# Binding the exposed strands of a Lin0512 family protein

An exposed β-strand offers a binder backbone hydrogen bonds, but water can supply those too. Where greasy side chains sit among charged ones, a partner must also cover the former without stranding the latter. That was the problem posed by this site on a Lin0512 family protein from Oscillospiraceae, approached here with a 70-residue minibinder. None of these binders was made or assayed, and all structures and effects on binding are computed.

Target sequence, possibly one domain of the protein: MERKRYLIEIGTGVDMHGGDMTGAALKAVKDAMSHCCMAGVREIHGAGPERIALRIKICCPRPEALDLEALRQPVRFYDDVEIIPAPGGASEKGLHVAEMGAGDTLVAALAIITVYLKFE

Starting binder: GYARVRFRYMFTPEDRLLLVIETVDEDGNEDVRVFDPEDDDDLEEVEEIAAEAGQFTLEQLLQIAEAALS

The predicted pose of the binder on its target:
Amino acid sequence: MERKRYLIEIGTGVDMHGGDMTGAALKAVKDAMSHCCMAGVREIHGAGPERIALRIKICCPRPEALDLEALRQPVRFYDDVEIIPAPGGASEKGLHVAEMGAGDTLVAALAIITVYLKFE
Amino acid sequence: GYARVRFRYMFTPEDRLLLVIETVDEDGNEDVRVFDPEDDDDLEEVEEIAAEAGQFTLEQLLQIAEAALS
């Protein structure tokens, strides 16, 4: 199966109040997927989901904490999906509403989605 | 100012990476601009847009591209 890189979509997601790594990552994936690039691919190239491969790199402060099964849900209609946890993203301390305890940890995740078109 | 800025990358058929910036200004005018990250004049313009948007710096945009390609 030959495949070509078509585009890279970027999404971001934050969890404001408790370091929910998977929650931030889910928001990042949904943000990236909400850009109508997939509908455009189907309409312009005639490519259904079987001709699309997604490589989803999730950059976040604690990639080992990610629930990969949950992260598959926003992209469940595609058969060829690779989800790659990676260190990155942001964890912010010193946000000045931090007297709320655990609320002083903001975690941000970045989703970098490479879309491939598959050819025989 | 911009009401919205979005960054994405696209590949030419020759597998060359291009940076695509979609903007919406405060009056609602939409624009799509395509930049070659190997062109220094284009990078200078991307840096100006990124600084005004405040979402990603130029260095972060280049790091995102490198991460996607690695």
């Amino acid at each position: 199966m030959e495949r070509k890189r078509y585009l890279i979509e970027i999404g971001t997601g934050v969890d404001m109040h408790g370091g929910d790594m998977t929650g931030a990552a889910l928001k990042a994936v949904k943000d990236a997927m909400s850009h109508c690039c997939m509908a455009g691919v189907r309409e312009i190239h005639g490519a259904g989901p079987e001709r699309i491969a997604l490589r989803i790199k999730i950059c976040c402060p604690r990639p080992e904490a990610l629930d990969l099964e949950a992260l598959r849900q926003p992209v469940r209609f595609y058969d060829d999906v690779e989800i790659i946890p990676a260190p990155g993203g942001a964890s912010e301390k010193g946000l000045h509403v931090a007297e709320m305890g655990a609320g002083d940890t903001l975690v941000a995740a970045l989703a970098i989605i490479t879309v491939y078109l598959k050819f025989e | 100012g911009y009401a919205r800025v979005r960054f994405r990358y696209m590949f030419t058929p020759e597998d060359r990476l291009l940076l695509v910036i979609e903007t919406v200004d405060e009056d609602g005018n939409e624009d799509v601009r395509v930049f070659d990250p190997e062109d220094d004049d284009d990078l200078e313009e991307v840096e100006e847009i990124a600084a005004e948007a405040g979402q990603f710096t130029l260095e972060q945009l280049l790091q995102i591209a490198e991460a996607a390609l690695s």

In the starting model, the binder's first strand paired with the target's backbone at Y6 and I8. Its second helix and tail lay against the target's I8, I10, R55, K57, L110 and I112. Each mutant was compared with the working design, the best one up to that point, beginning with this sequence.

## The second helix and the paired strand

The first mutant, L69K, changed a leucine in the binder's second helix that only grazed the target's R5. It was predicted to weaken binding greatly, and no reliable complex emerged. So slight a contact hardly explains this, though a lysine near an arginine may have been repelled.

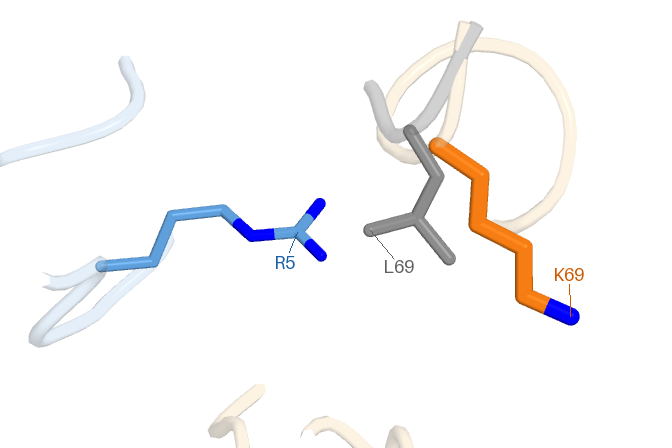
L69K beside the target's R5, with the old side chain gray, the new one orange and target residues blue. Each close-up shows one of several predicted models, with close polar atoms joined by dashes; a bond that most other predictions lack is treated as absent in the text.

F7A removed a ring from the binder's first strand that just brushed the target's I10. The predicted effect was strongly negative, with no dependable placement of the binder. The ring may support the binder's own fold, a role its target contacts would not reveal.

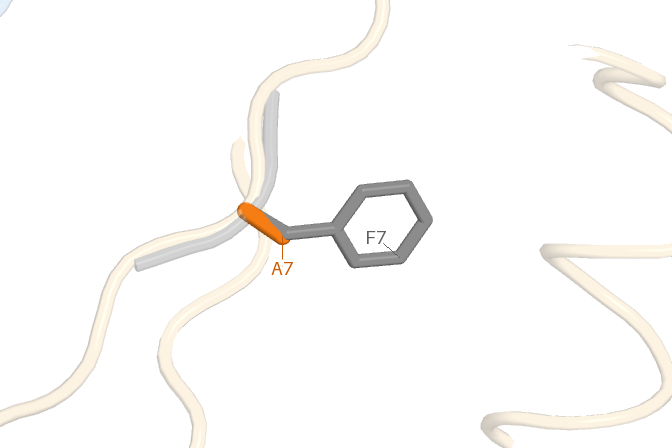
Close-up of F7A, with no target residue near enough to be drawn.

A68Q replaced a helix alanine that rested on the target's I8 and made a backbone hydrogen bond to its R55. This was expected to hurt badly. The binding mode became uncertain, perhaps because a long polar side chain could not fit where a methyl group had.

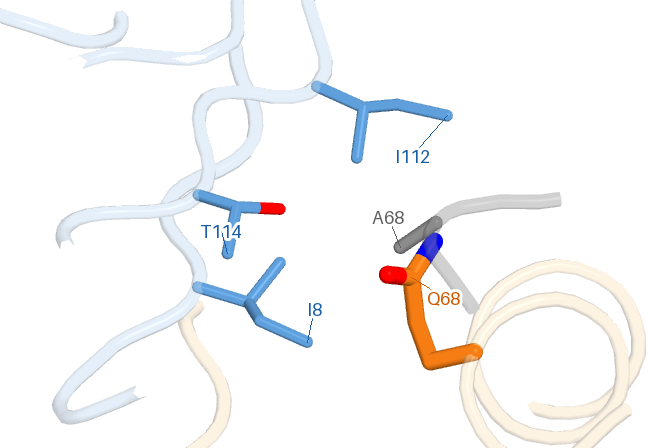
A68Q with the target's I8, I112 and T114.

R8W and D15G came together. The binder's R8 had lain against the target's E9 and formed a salt bridge with it, while D15, on the second strand, bridged to the target's R5. The pair was predicted to be harmful and gave no trustworthy pose. Both charges were gone, but neither replacement could be blamed individually.

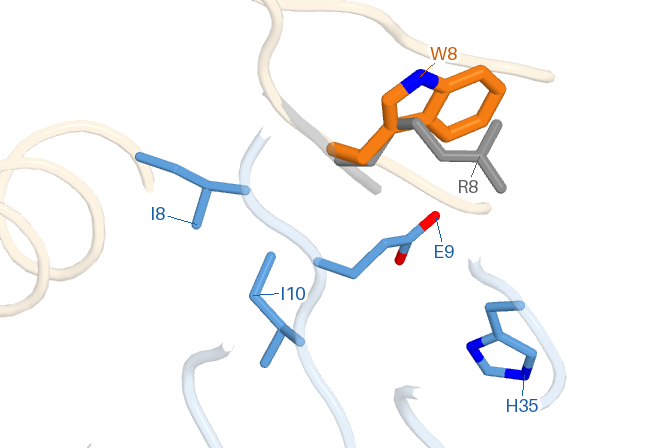
R8W with the target's I8, E9, I10 and H35.

The helix residue I64 nestled among the target's I10, L110 and I112, and I64A shortened it to a methyl. Predicted binding fell sharply, and the complex could not be modelled with confidence. Alanine probably left a hollow in this hydrophobic cluster.

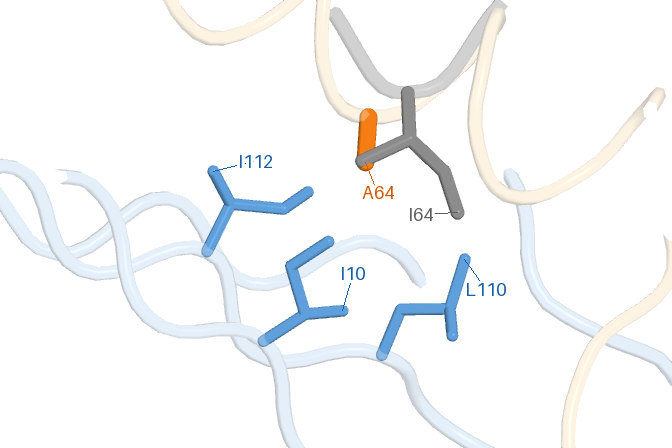
I64A with the target's I10, L110 and I112.

The next mutant combined Y9K with L69K. The binder's Y9 had paired with the backbone of the target's I8 and covered its I8 and I10 side chains, while L69 skimmed the target's R5. Together they were expected to hurt severely, and no convincing pose was found. Lysine seems a poor cover for isoleucines, but L69K alone had already been very damaging.

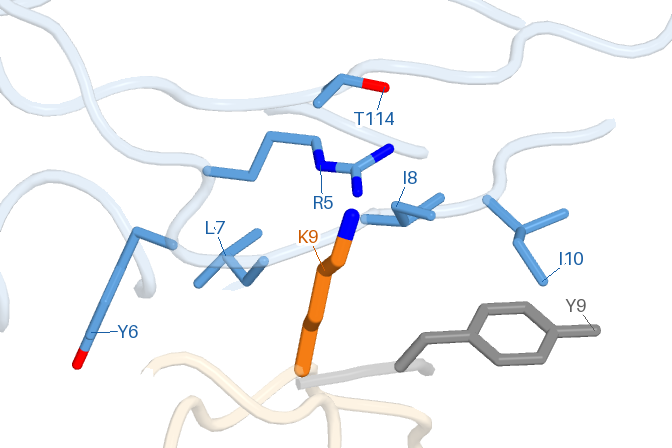
Y9K, laid onto the earlier design's pose, with the target's R5, Y6, L7, I8, I10 and T114.

F11Q altered a strand residue that lay across the target's R5, Y6, L7 and I8 and hydrogen-bonded to that Y6 backbone to backbone. The replacement was predicted to be very harmful, leaving the binder's position unresolved. Glutamine can make the same backbone bond, so the missing ring was the likelier cause.

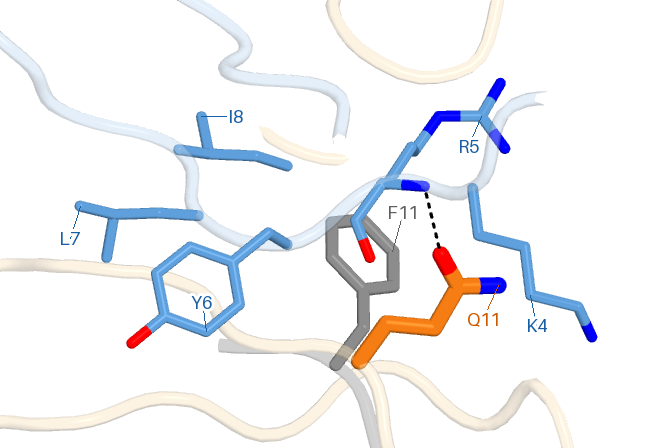
F11Q with the target's K4, R5, Y6, L7 and I8.

## The tail and the hydrophobic face

The binder's terminal S70, changed in S70N, hydrogen-bonded to the target's K57 and, through a backbone bond, to its R55. The replacement was predicted to be harmless but no help, and serine stayed. Asparagine kept the R55 bond and lost the one to K57, suggesting that the latter contributed little.

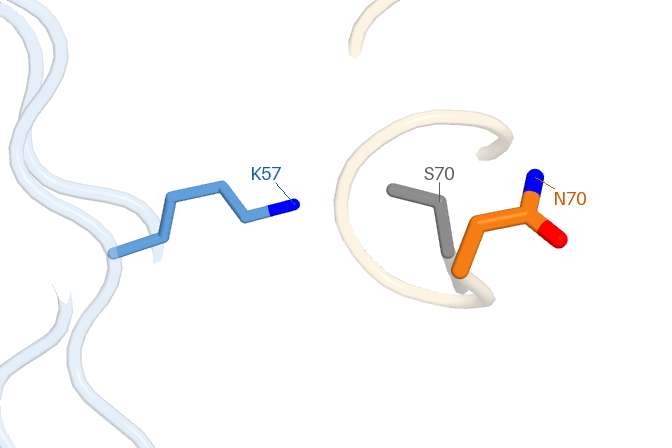
S70N with the target's K57.

Y9H put a different ring on the binder's strand, where tyrosine had covered the target's I8 and I10. It was predicted to weaken binding, and the pose was no longer secure. Histidine, smaller and more polar, probably shielded the isoleucines less well.

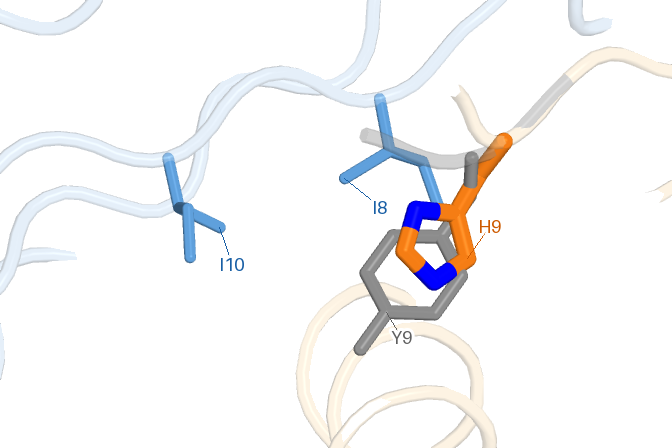
Y9H with the target's I8 and I10.

F7Y and L69F jointly enlarged two binder residues that had made only glancing contact with the target's I10 and R5, respectively. Their predicted effect was heavily negative, with no credible complex. The contacts offered no explanation, and either replacement could have been responsible.

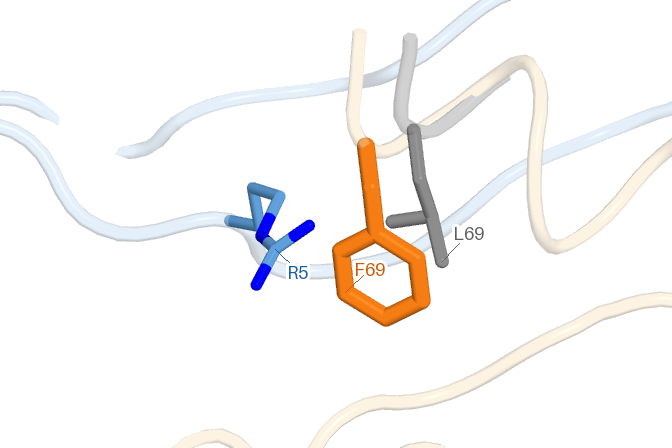
L69F with the target's R5.

F56R was paired with A68Y. The binder's loop residue F56 had leaned on the target's L110, and A68 on its I8. This mutant was expected to hurt considerably and could not be placed reliably. A charge beside leucine or a bulky ring in alanine's space might each have sufficed.

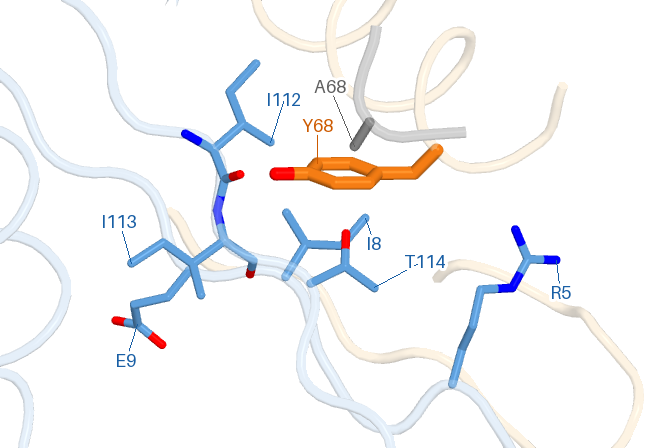
A68Y, laid onto the earlier design's pose, with the target's R5, I8, E9, I112, I113 and T114.

F56W with A68V changed the same two contacts, at the target's L110 and I8, while keeping both hydrophobic. The pair was predicted to weaken binding markedly, again without a settled pose. Both side chains grew, so crowding was plausible, though the two effects could not be separated.

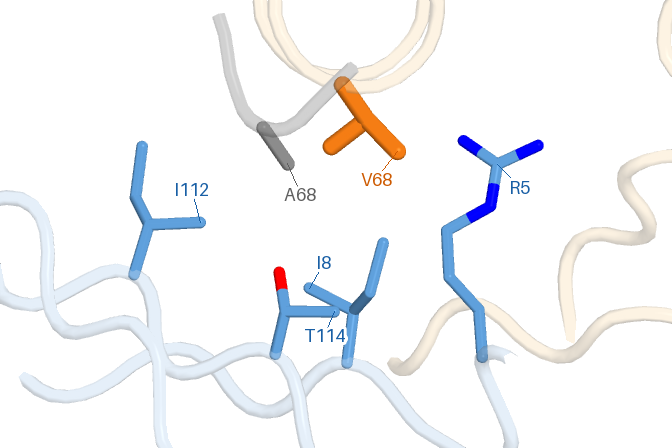
A68V with the target's R5, I8, I112 and T114.

## Around the target's E9, I10 and H35

R6H replaced an arginine on the binder's first strand that formed a salt bridge with the target's E9 and both touched and hydrogen-bonded to its H35. It was predicted to strengthen binding greatly, and this mutant became the working design. Histidine hydrogen-bonded to E9 and still lay against H35, although the salt bridge and the H35 hydrogen bond were gone. A compact ring may cost less to hold in place than a flexible arginine, but the contacts alone did not explain the gain.

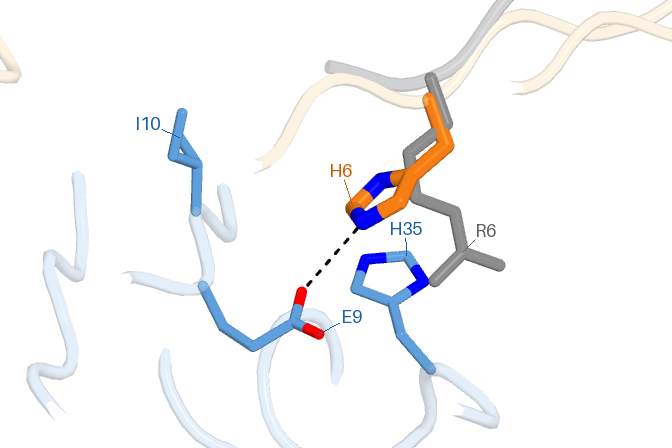
R6H with the target's E9, I10 and H35.

In this working design, the binder's F56 reached the target's I10 and T12 as well as L110. Replacing it alone, in F56Q, was predicted to be highly harmful. No firm pose remained, presumably because an amide could not cover this largely nonpolar patch.

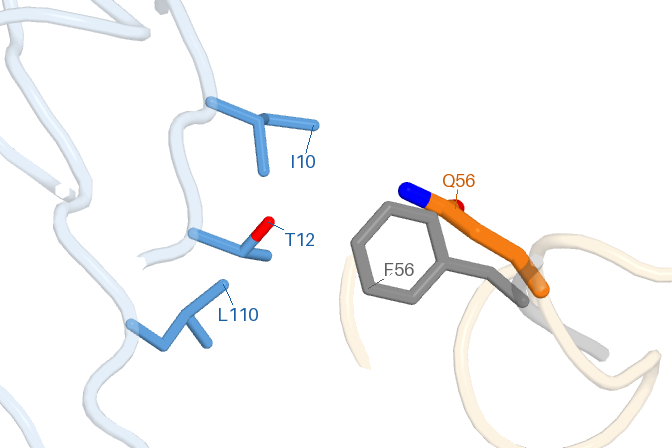
F56Q, laid onto the earlier design's pose, with the target's I10, T12 and L110.

Y9F removed the hydroxyl from the binder's ring over the target's I8 and I10. The predicted effect was positive, and the replacement was carried forward. Phenylalanine kept both contacts and the backbone bond to I8. Taken with the histidine and lysine mutants, this suggested a preference for a wholly nonpolar ring.

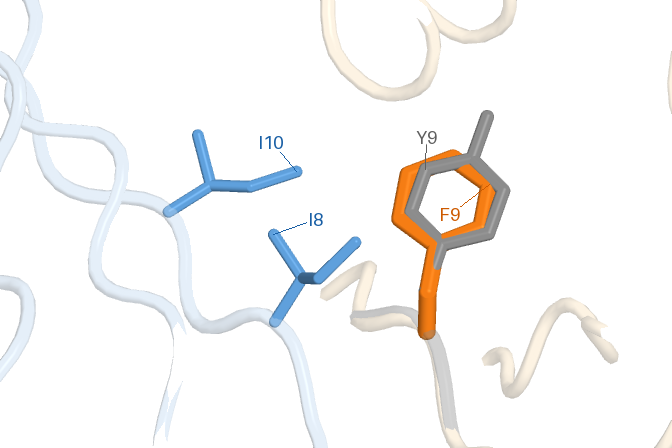
Y9F with the target's I8 and I10.

F7V put a branched side chain in place of the binder's phenylalanine, which now brushed the target's E9 and I10. It was expected to hurt substantially. Valine kept those faint contacts, but the binder's F56 lost its hold on the target's I10 and L110. As with alanine, a smaller residue may have undermined the structure that positions the loop.

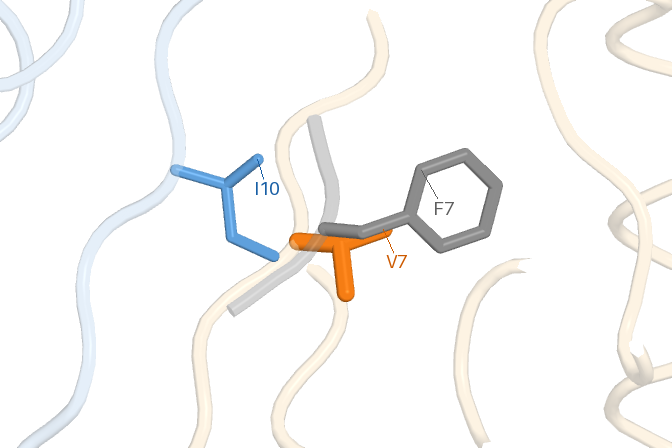
F7V with the target's I10.

M10E and A67I were made together. The binder's strand residue M10 had rested on the target's Y6, and its helix residue A67 made a backbone hydrogen bond to the target's K57. The combination was predicted to be helpful and became the working design. Glutamate only skimmed the target's Y6 and L7, whereas isoleucine kept the K57 bond and added packing against its C59 and I112. Elsewhere, the binder's S70 gained a backbone bond to K57, and its R8 lost the salt bridge to the target's E9. The added packing was a plausible source of the gain, but neither replacement was tried alone.

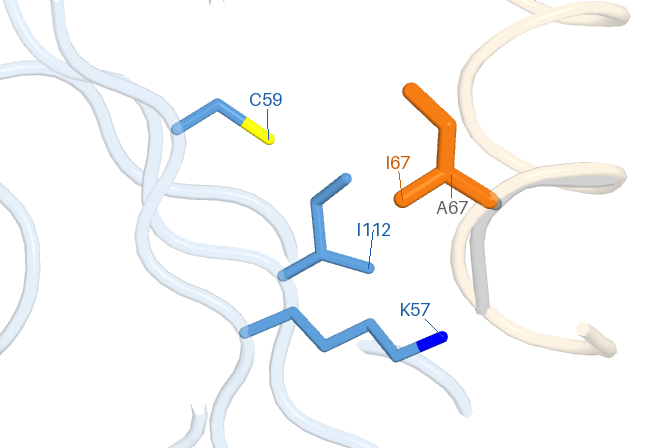
A67I with the target's K57, C59 and I112.

## The whole interface

The best design carried R6H, Y9F, M10E and A67I. It was predicted to bind far better than the starting binder, through a confidently modelled interface.

Final binder: GYARVHFRFEFTPEDRLLLVIETVDEDGNEDVRVFDPEDDDDLEEVEEIAAEAGQFTLEQLLQIAEIALS

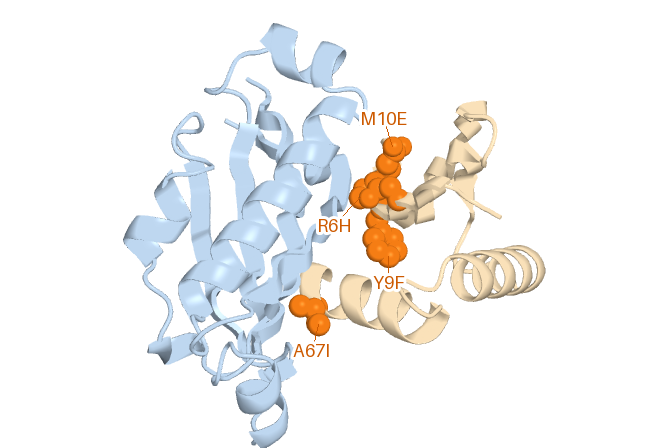
The final complex, with the target pale blue, the binder pale orange and side chains that differ from the start as orange spheres.

The predictions favored a strand paired with the target's Y6 and I8, with phenylalanines at binder positions 9 and 11 covering the neighboring side chains. The binder's F56 and I64 supplied hydrophobic cover around the target's I10, L110 and I112, and position 68 appeared to need something as small as alanine. Isoleucine at 67 extended the packing, although it was tried only alongside glutamate at 10.

At the polar margin, the predictions preferred histidine to arginine at binder position 6, facing the target's E9 and H35. The binder's R8 and D15 were worth keeping at least as a pair, while position 70 accepted serine or asparagine. They argued against polar replacements at 9, 11, 56 and 68, against shrinking 7 or 64, and against lysine at 69. The binder's F7 and L69 were sensitive to replacement even though they scarcely met the target.